A binder for this site on thioredoxin has a mixed surface to satisfy. Greasy side chains from helices and strands lie among charged ones, beside backbone groups that need hydrogen-bond partners if they are to give up their water. The target comes from an unclassified Armatimonadota bacterium, and the binder is a nanobody. Every structure and every effect on binding here is a computed estimate, and nothing has been measured.

Target sequence: MSNPIIQLTTANFKSEVLDNETPILIDFWAPWCGPCRAMKPILAEVAETVAGKARIAQLNVDDEPEIASIFGISSIPTCYLMKGNRALTSFTGVLPPGEVASRILAKVDTV

Starting nanobody: QVQLQESGGGLVQAGGSLRLSCAAAGRTSGIKAVGWFRQAPGKEREFVGTMKWSDGSTYYADSVKGRFIISRDNAKNTVYLQMNSLKPEDTAVYYCAAVVDDSVDVLFEFYWGQGTQVTVSS

This is the structural model for those sequences.
């Protein structure tokens, strides 16, 4: 079963994140950010590991500064794990795929 | 645990002005940011502008920049959207939204208001 990385925009943010109770990890990134570019292959591996339990997304802060502003993003890469309208956890910087998956799975059953 | 209620919508002629209000009630001490969004008939909800609560800095969509101004009244827990030089394409339901960090269980919660209709006639 595929778990493709979702490209978030201002247009789809509500439907993909706020109106969806399936947990979603959002990677806030930009093309000029060297460490951010390392996150895409990491997230592809994480997406496979958490398939059926969580979704993975990326939001380009240059293209969607409005959403980044609401989240108060001050450094990148930064990831937030959302479930519906609630932000469950976050981290800044690049982490190994196993650590990212572990942080997601630790929160998937939290109510 | 935050309720948002918009008001101030209505019918206005092109070129006119309206001021929308968004009153926040409940546990408002943890507000981190407030934003305005709008949804025109048959379209997806789109961004209008935001204000960061800590320093009052604002950011606007290009389509409203220079015409719309977000402000607040901390004593009333109210955020305003001053809409000037209105155009028929500004016709939409306007929603306020807030990011609130006042929970021990989660980092923050995102809340939407009920919406207020703005209709701009030519």
């Amino acid at each position: 079963m595929s778990n493709p990385i979702i490209q978030l925009t201002t247009a789809n943010f509500k439907s993909e994140v706020l109106d969806n109770e399936t947990p979603i990890l959002i990677d806030f990134w930009a093309p000029w950010c060297g460490p951010c570019r390392a996150m895409k292959p990491i997230l592809a591996e994480v997406a496979e590991t958490v398939a059926g339990k969580a979704r993975i997304a990326q939001l380009n802060v240059d293209d969607e500064p409005e959403i980044a502003s609401i989240f108060g993003i001050s450094s990148i890469p930064t990831c937030y794990l959302m479930k519906g309208n609630r932000a469950l956890t976050s981290f800044t910087g690049v982490l190994p795929p196993g650590e990212v998956a572990s942080r997601i799975l630790a929160k998937v059953d939290t109510v | 645990q935050v309720q948002l209620q918009e008001s101030g919508g209505g019918l206005v002629q092109a070129g006119g002005s309206l001021r929308l209000s968004c009153a926040a009630a409940g546990r408002t001490s943890g507000i981190k940011a407030v934003g305005w969004f709008r949804q025109a008939p048959g379209k997806e909800r789109e961004f209008v502008g935001t204000m960061k609560w800590s320093d009052g800095s604002t950011y606007y969509a290009d389509s409203v920049k220079g015409r719309f101004i977000i402000s607040r009244d901390n004593a009333k827990n109210t955020v305003y959207l001053q809409m000037n030089s209105l155009k028929p394409e500004d016709t939409a339901v306007y929603y306020c939204a807030a990011v609130v960090d006042d929970s021990v269980d989660v980092l923050f919660e995102f809340y939407w208001g009920q919406g207020t209709q703005v209709t701009v006639s030519s």

Residues are numbered sequentially along each chain, without an antibody numbering scheme. In the starting model, the binder's CDR3 loop does much of the touching: its Leu107 and Phe108 make backbone hydrogen bonds with the target's Ala87, and its Phe110 does so with the target's Asn85. The binder's framework and CDR2 rest against the target's helices. Each mutant is compared with the reference, the best design so far, which begins as this starting nanobody.

The first mutant has asparagine in place of Phe108 and glycine in place of Phe110, and modelled with the target it is seemingly a far weaker binder. In the reference, Phe108 lies against the target's Phe71, Tyr80, Met82 and Ala87, while Phe110 covers the target's Leu18, Ile70 and Asn85. The mutant has no reliable placement, plausibly because a small amide and a bare backbone cannot cover so much greasy surface.

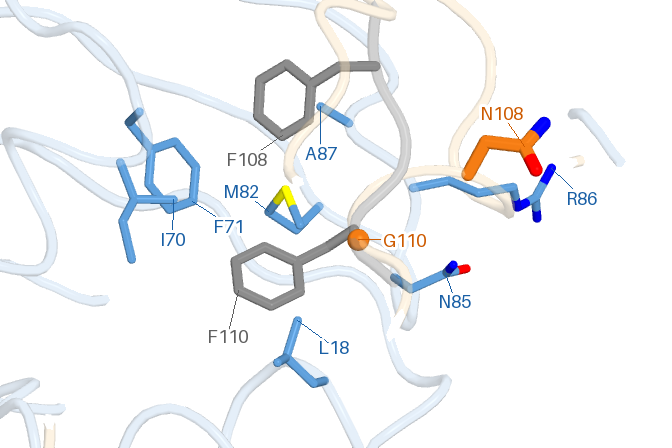
Asparagine at 108 and glycine at 110, laid onto the reference pose near the target's Leu18, Ile70, Phe71 and Met82, with old side chains gray, new ones orange and target residues blue. Throughout, dashed lines are the polar contacts of just the one model drawn; the discussion ignores those that don't recur across predictions.

With phenylalanine in place of both Trp53 and Val99, the binder's hold is predicted to loosen. Trp53, in CDR2, has no lasting contact, and Val99, in CDR3, only grazes the target's Ile70. The mutant's position is uncertain, and such sparse contacts do not explain the loss.

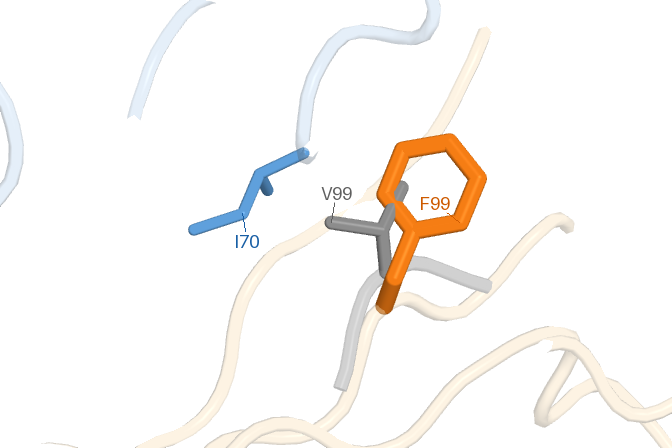
Phenylalanine in place of Val99, beside the target's Ile70.

A mutant with alanine in place of Tyr59 and glycine in place of Phe110 is expected to bind much less strongly. Tyr59, in CDR2, normally leans on the target's Pro65 and Glu66, so two separate parts of the interface lose a ring. No dependable pose emerges, and either loss could matter.

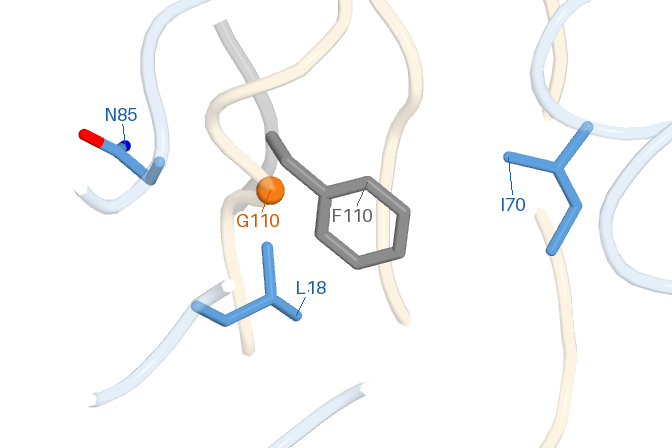
Glycine in place of Phe110, laid onto the reference pose by the target's Leu18, Ile70 and Asn85.

Phenylalanine in place of Trp53, with proline in place of Leu107, models as a far weaker binder. Leu107 spreads over the target's Tyr80 and the strand from Ala87 to Ser90. The new pose is unresolved, but proline is a natural suspect: it lacks a backbone NH and fits poorly into strand pairing.

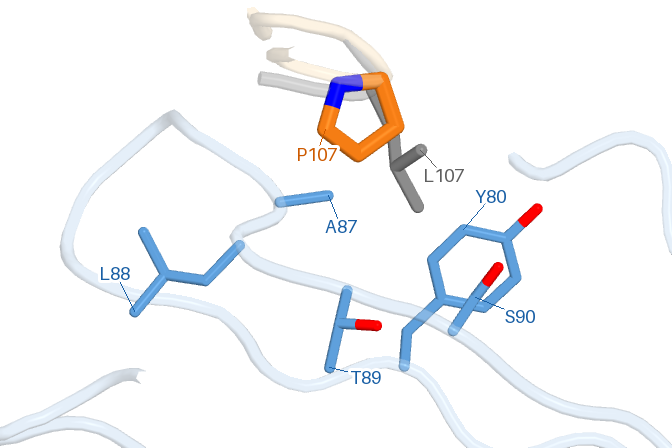
Proline in place of Leu107, with the target's Tyr80 and Ala87 through Ser90.

Given glycine in place of Tyr59 and valine in place of Phe108, the predicted grip slackens. There is no trustworthy pose to inspect. Valine is hydrophobic but may be too short to reach the target's Phe71 and Tyr80, and glycine leaves no side chain to meet its Pro65.

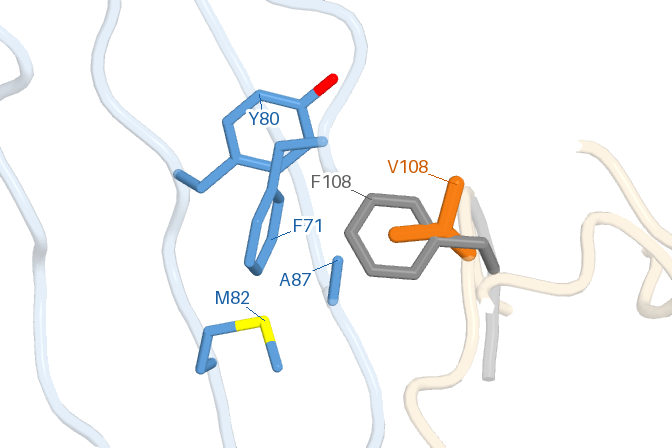
Valine in place of Phe108, near the target's Phe71, Tyr80, Met82 and Ala87.

With lysine in place of Ala33 and methionine in place of Phe108, the mutant is predicted to bind about as strongly as the reference. Met108 keeps the target's Tyr80 and the backbone bond to its Ala87, but gives up its Phe71 and Met82. In CDR1, where alanine made no regular contact, Lys33 hydrogen-bonds to the backbone of the target's Ser69. The gain may offset the loss, and the reference stays unchanged.

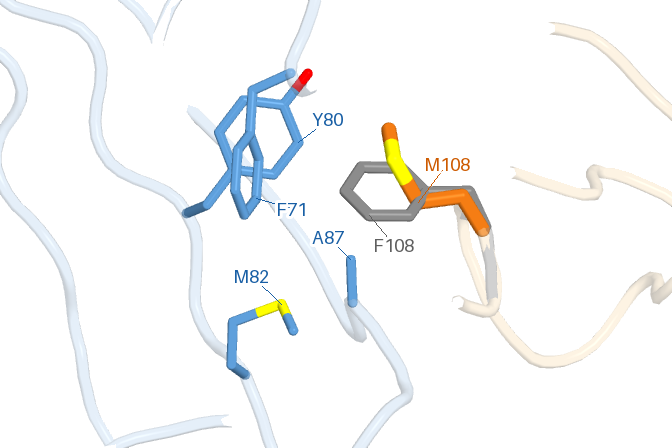
Methionine in place of Phe108, with the target's Phe71, Tyr80, Met82 and Ala87.

The mutant with tyrosine in place of Leu107 and asparagine in place of Tyr111 looks, in the model, like a weaker binder. It finds no convincing pose. Tyr111 merely brushes the target's Asn85, so the likelier trouble is a broad, rigid ring where leucine lay against the target's strand.

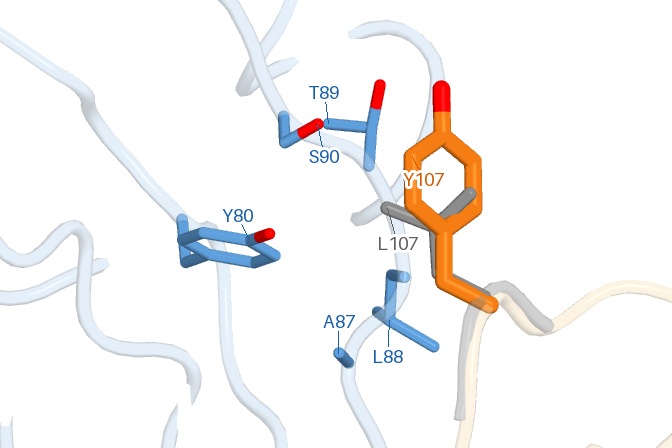
Tyrosine in place of Leu107, by the target's Tyr80 and Ala87 through Ser90.

Put tryptophan in place of Tyr59 and histidine in place of Phe110, and the hold is expected to loosen sharply. Both positions stay aromatic, yet the binder cannot be placed with confidence. Histidine may be too polar for the target's Leu18 and Ile70, though extra bulk beside its Pro65 could also contribute.

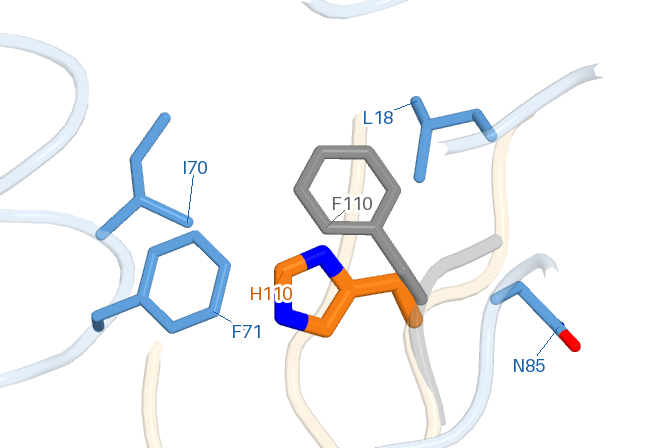
Histidine in place of Phe110, near the target's Leu18, Ile70, Phe71 and Asn85.

Lysine in place of Tyr59, with methionine in place of Leu107, leaves predicted binding about the same. Flexible Met107 reproduces leucine's contacts, backbone bond included. Lys59 leaves the target's Pro65 and Glu66 and only skims its Ser69, while the binder's Phe37 picks up the target's Thr10. A ring at 59 thus seems dispensable in this setting. Neither mutation is kept.

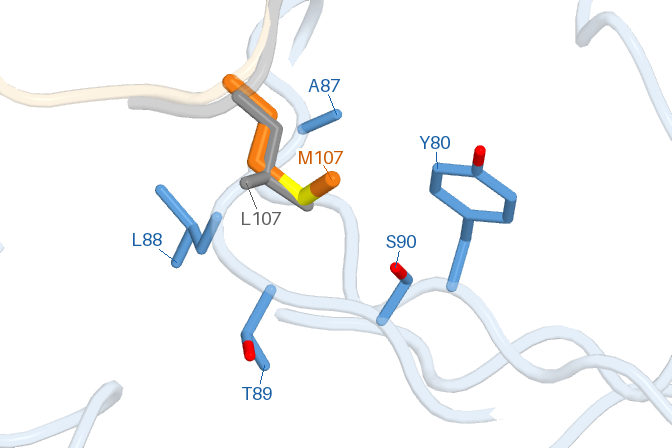
Methionine in place of Leu107, with the target's Tyr80 and Ala87 through Ser90.

The mutant with threonine in place of Glu109 and tryptophan in place of Phe110 is, as modelled, a far stronger binder. Trp110 keeps phenylalanine's contacts and backbone bonds and extends to the target's Phe13 and Phe71. Thr109 rests on the target's Asn85, where glutamate lay against its Arg86. Elsewhere, the binder's Phe37 gains the target's Ile67, and Phe108 loses the target's Met82. The larger ring plausibly fills the hydrophobic patch better, although threonine may share the credit. Both mutations enter the reference.

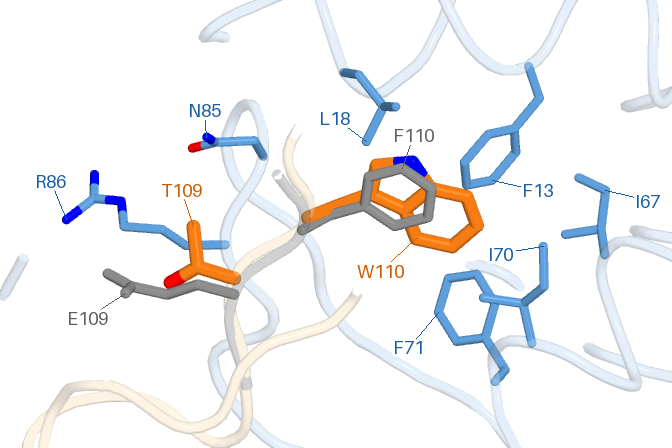
Tryptophan at 110 and threonine at 109, with the target's Phe13, Leu18, Ile70, Phe71, Asn85 and Arg86.

With phenylalanine in place of both Ala33 and Leu107, the computed hold becomes much looser, and no clear pose remains. Ala33 now just touches the target's Ile70, so a ring there might crowd the helix. A ring at 107 may also sit badly on the target's strand, as suspected for tyrosine.

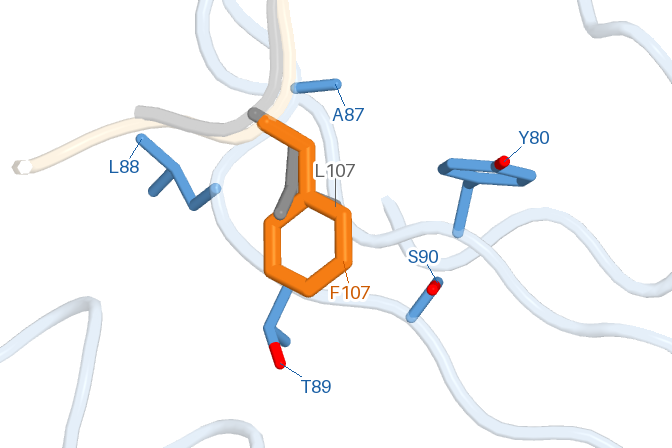
Phenylalanine in place of Leu107, near the target's Tyr80 and Ala87 through Ser90.

Isoleucine in place of Thr109, with leucine in place of Trp110, is predicted to bind far less strongly. Leu110 retains the backbone bonds and still meets the target's Phe13 and Leu18, but no longer lies against its Ile70, Phe71 or Asn85. The binder's Thr50 also loses the target's Ile70, while Ile109 adds the target's Arg86. Backbone pairing apparently cannot make up for a less well covered hydrophobic patch.

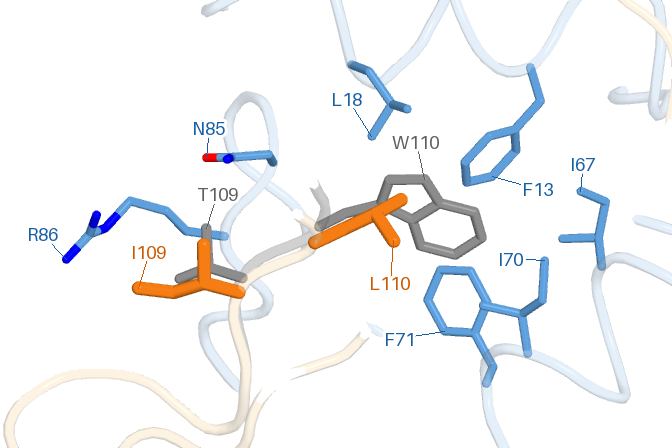
Leucine at 110 and isoleucine at 109, with the target's Phe13, Leu18, Ile70, Phe71, Asn85 and Arg86.

The next mutant carries phenylalanine in place of Trp53, aspartate in place of Ser103, valine in place of Leu107 and phenylalanine in place of Trp110, and it models as a weaker binder. Positions 53 and 103 stay clear of the target. Val107 keeps its backbone bond but touches only the target's Ala87 and Thr89, and Phe110 falls short of the target's Phe13 and Phe71. The binder's Tyr59 trades the target's Pro65 for Ser69, and Phe108 regains the target's Met82. Either smaller side chain, at 107 or 110, could account for the decline.

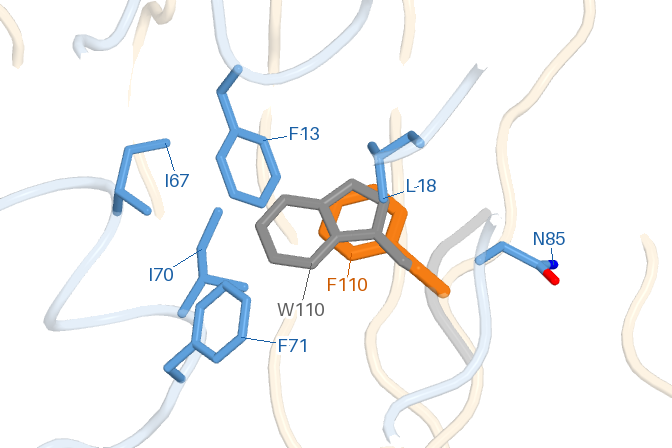
Phenylalanine in place of Trp110, with the target's Phe13, Leu18, Ile70, Phe71 and Asn85.

With leucine in place of Val99, proline in place of Leu107, glutamate in place of Thr109 and phenylalanine in place of Trp110, the grip is expected to weaken greatly. The model settles on no pose. This mutant undoes the earlier favorable pair, alters a contact with the target's Ile70 and again puts proline against the target's Ala87, so the causes cannot be separated.

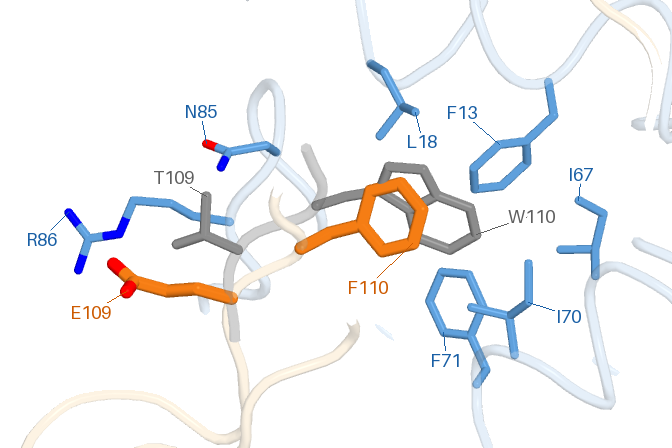
Phenylalanine at 110 and glutamate at 109, near the target's Phe13, Leu18, Ile70, Phe71, Asn85 and Arg86.

A mutant with valine in place of Thr109 and glutamine in place of Trp110 has far lower predicted affinity, and its placement is doubtful. Valine is close to threonine in shape, which points suspicion at glutamine, a polar amide offered to the target's Phe13, Leu18 and Ile70.

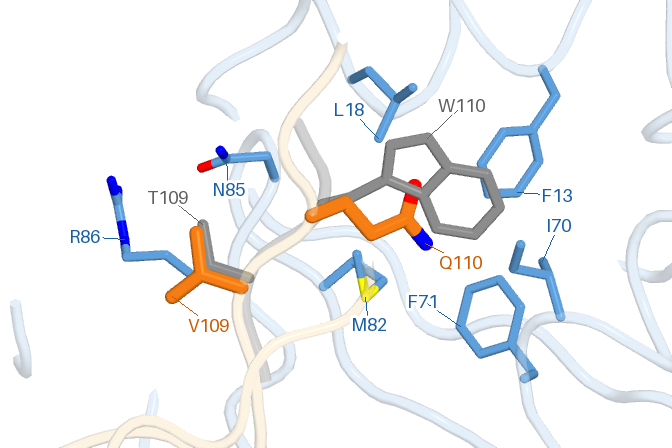
Glutamine at 110 and valine at 109, near the target's Phe13, Leu18, Ile70, Phe71, Asn85 and Arg86.

Glutamine in place of Lys52, isoleucine in place of Val99, alanine in place of Val100 and valine in place of Leu107 together model as a stronger binder. In CDR2, Gln52 hydrogen-bonds to the backbone of the target's Ser69, where lysine had no stable contact. Ile99 stays on the target's Ile70, and position 100 remains out of contact. Val107 again keeps its backbone bond and touches only the target's Ala87 and Thr89, so leucine's wider reach seems optional.

Around them, the binder's Tyr59 gains the target's Ser69 and Phe108 regains its Met82, while the binder's Phe37, Glu44 and Thr109 ease off the target's Ile67, Ala11 and Asn85, respectively. The new hydrogen bond is an appealing explanation, but it is not tested alone. All four mutations join the reference.

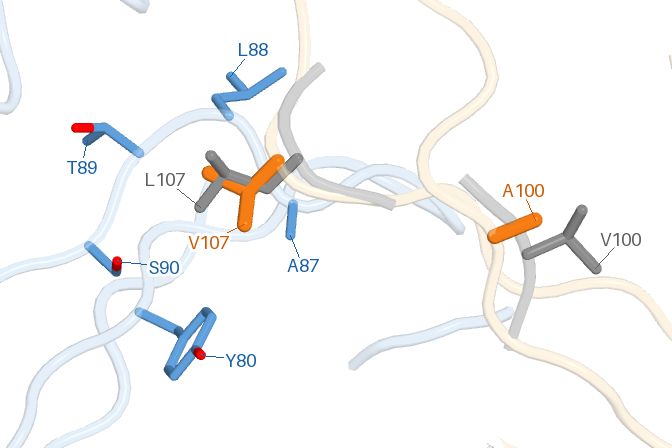
Valine at 107 and alanine at 100, with the target's Tyr80 and Ala87 through Ser90.

With tyrosine in place of Gln52, methionine in place of Ile99, isoleucine in place of Phe108 and tyrosine in place of Thr109, the predicted hold loosens drastically. No credible pose survives. Losing the amide that bonds to the target's Ser69 could matter, as could putting a branched side chain at 108, which also featured in the weaker valine mutant.

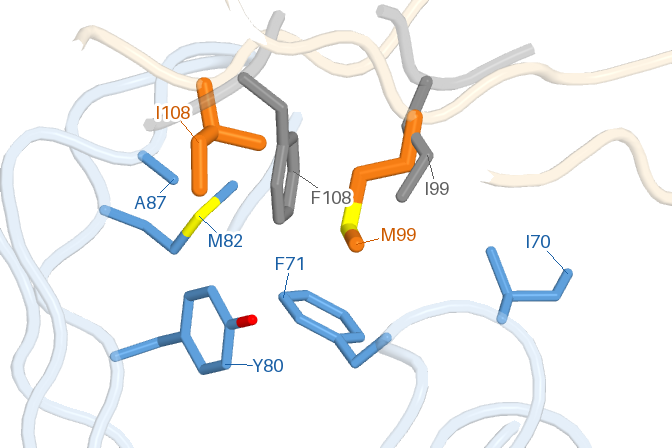
Isoleucine at 108 and methionine at 99, near the target's Ile70, Phe71, Tyr80, Met82 and Ala87.

Leucine in place of Ile99, with phenylalanine in place of Trp110, is expected to bind less strongly. Leu99 still meets the target's Ile70, and the binder's Thr109 returns to the target's Asn85. Phe110 preserves the backbone bonds but lets go of the target's Phe13, which is the most visible loss and a plausible cause.

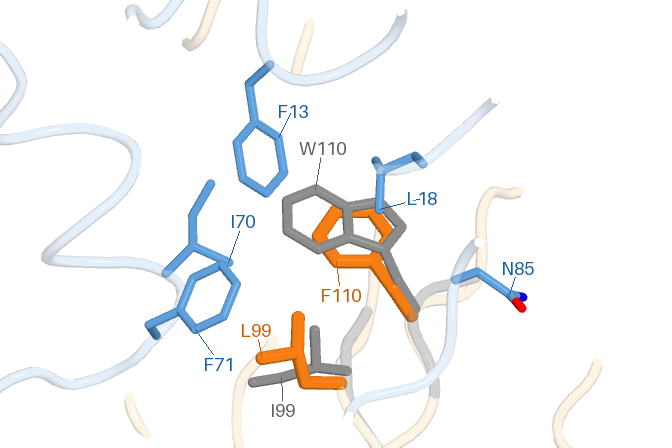
Phenylalanine at 110 and leucine at 99, with the target's Phe13, Leu18, Ile70, Phe71 and Asn85.

The best design overall therefore carries Gln52, Ile99, Ala100, Val107, Thr109 and Trp110. Its interface is modelled with confidence, and it is predicted to bind far more strongly than the starting nanobody.

Final nanobody: QVQLQESGGGLVQAGGSLRLSCAAAGRTSGIKAVGWFRQAPGKEREFVGTMQWSDGSTYYADSVKGRFIISRDNAKNTVYLQMNSLKPEDTAVYYCAAIADDSVDVVFTWYWGQGTQVTVSS

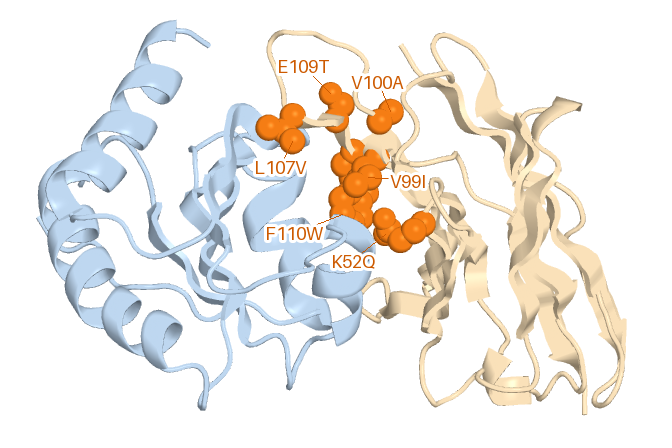
The whole final complex, with the target pale blue, the binder pale orange and side chains that differ from the start as orange spheres.

For this target, the predictions favor a CDR3 that pairs its backbone with the target's Asn85 and Ala87 and covers the neighboring hydrophobic surface. Binder position 110 does best with tryptophan, which spans the target's Phe13, Leu18 and Ile70. Position 108 suits phenylalanine against the target's Phe71, Tyr80 and Met82, with methionine tolerated in one combination. Position 107 accepts valine, leucine or methionine, and threonine serves at 109.

Around that core, the favored design surrounds the target's Ile70 with the binder's Phe37, Phe47, Thr50 and Ile99, and offers the backbone of the target's Ser69 a hydrogen bond from Gln52. The predictions argue against proline or aromatic rings at 107, short or branched side chains at 108, and small or polar ones at 110, though each of those preferences is inferred from mutants carrying more than one change.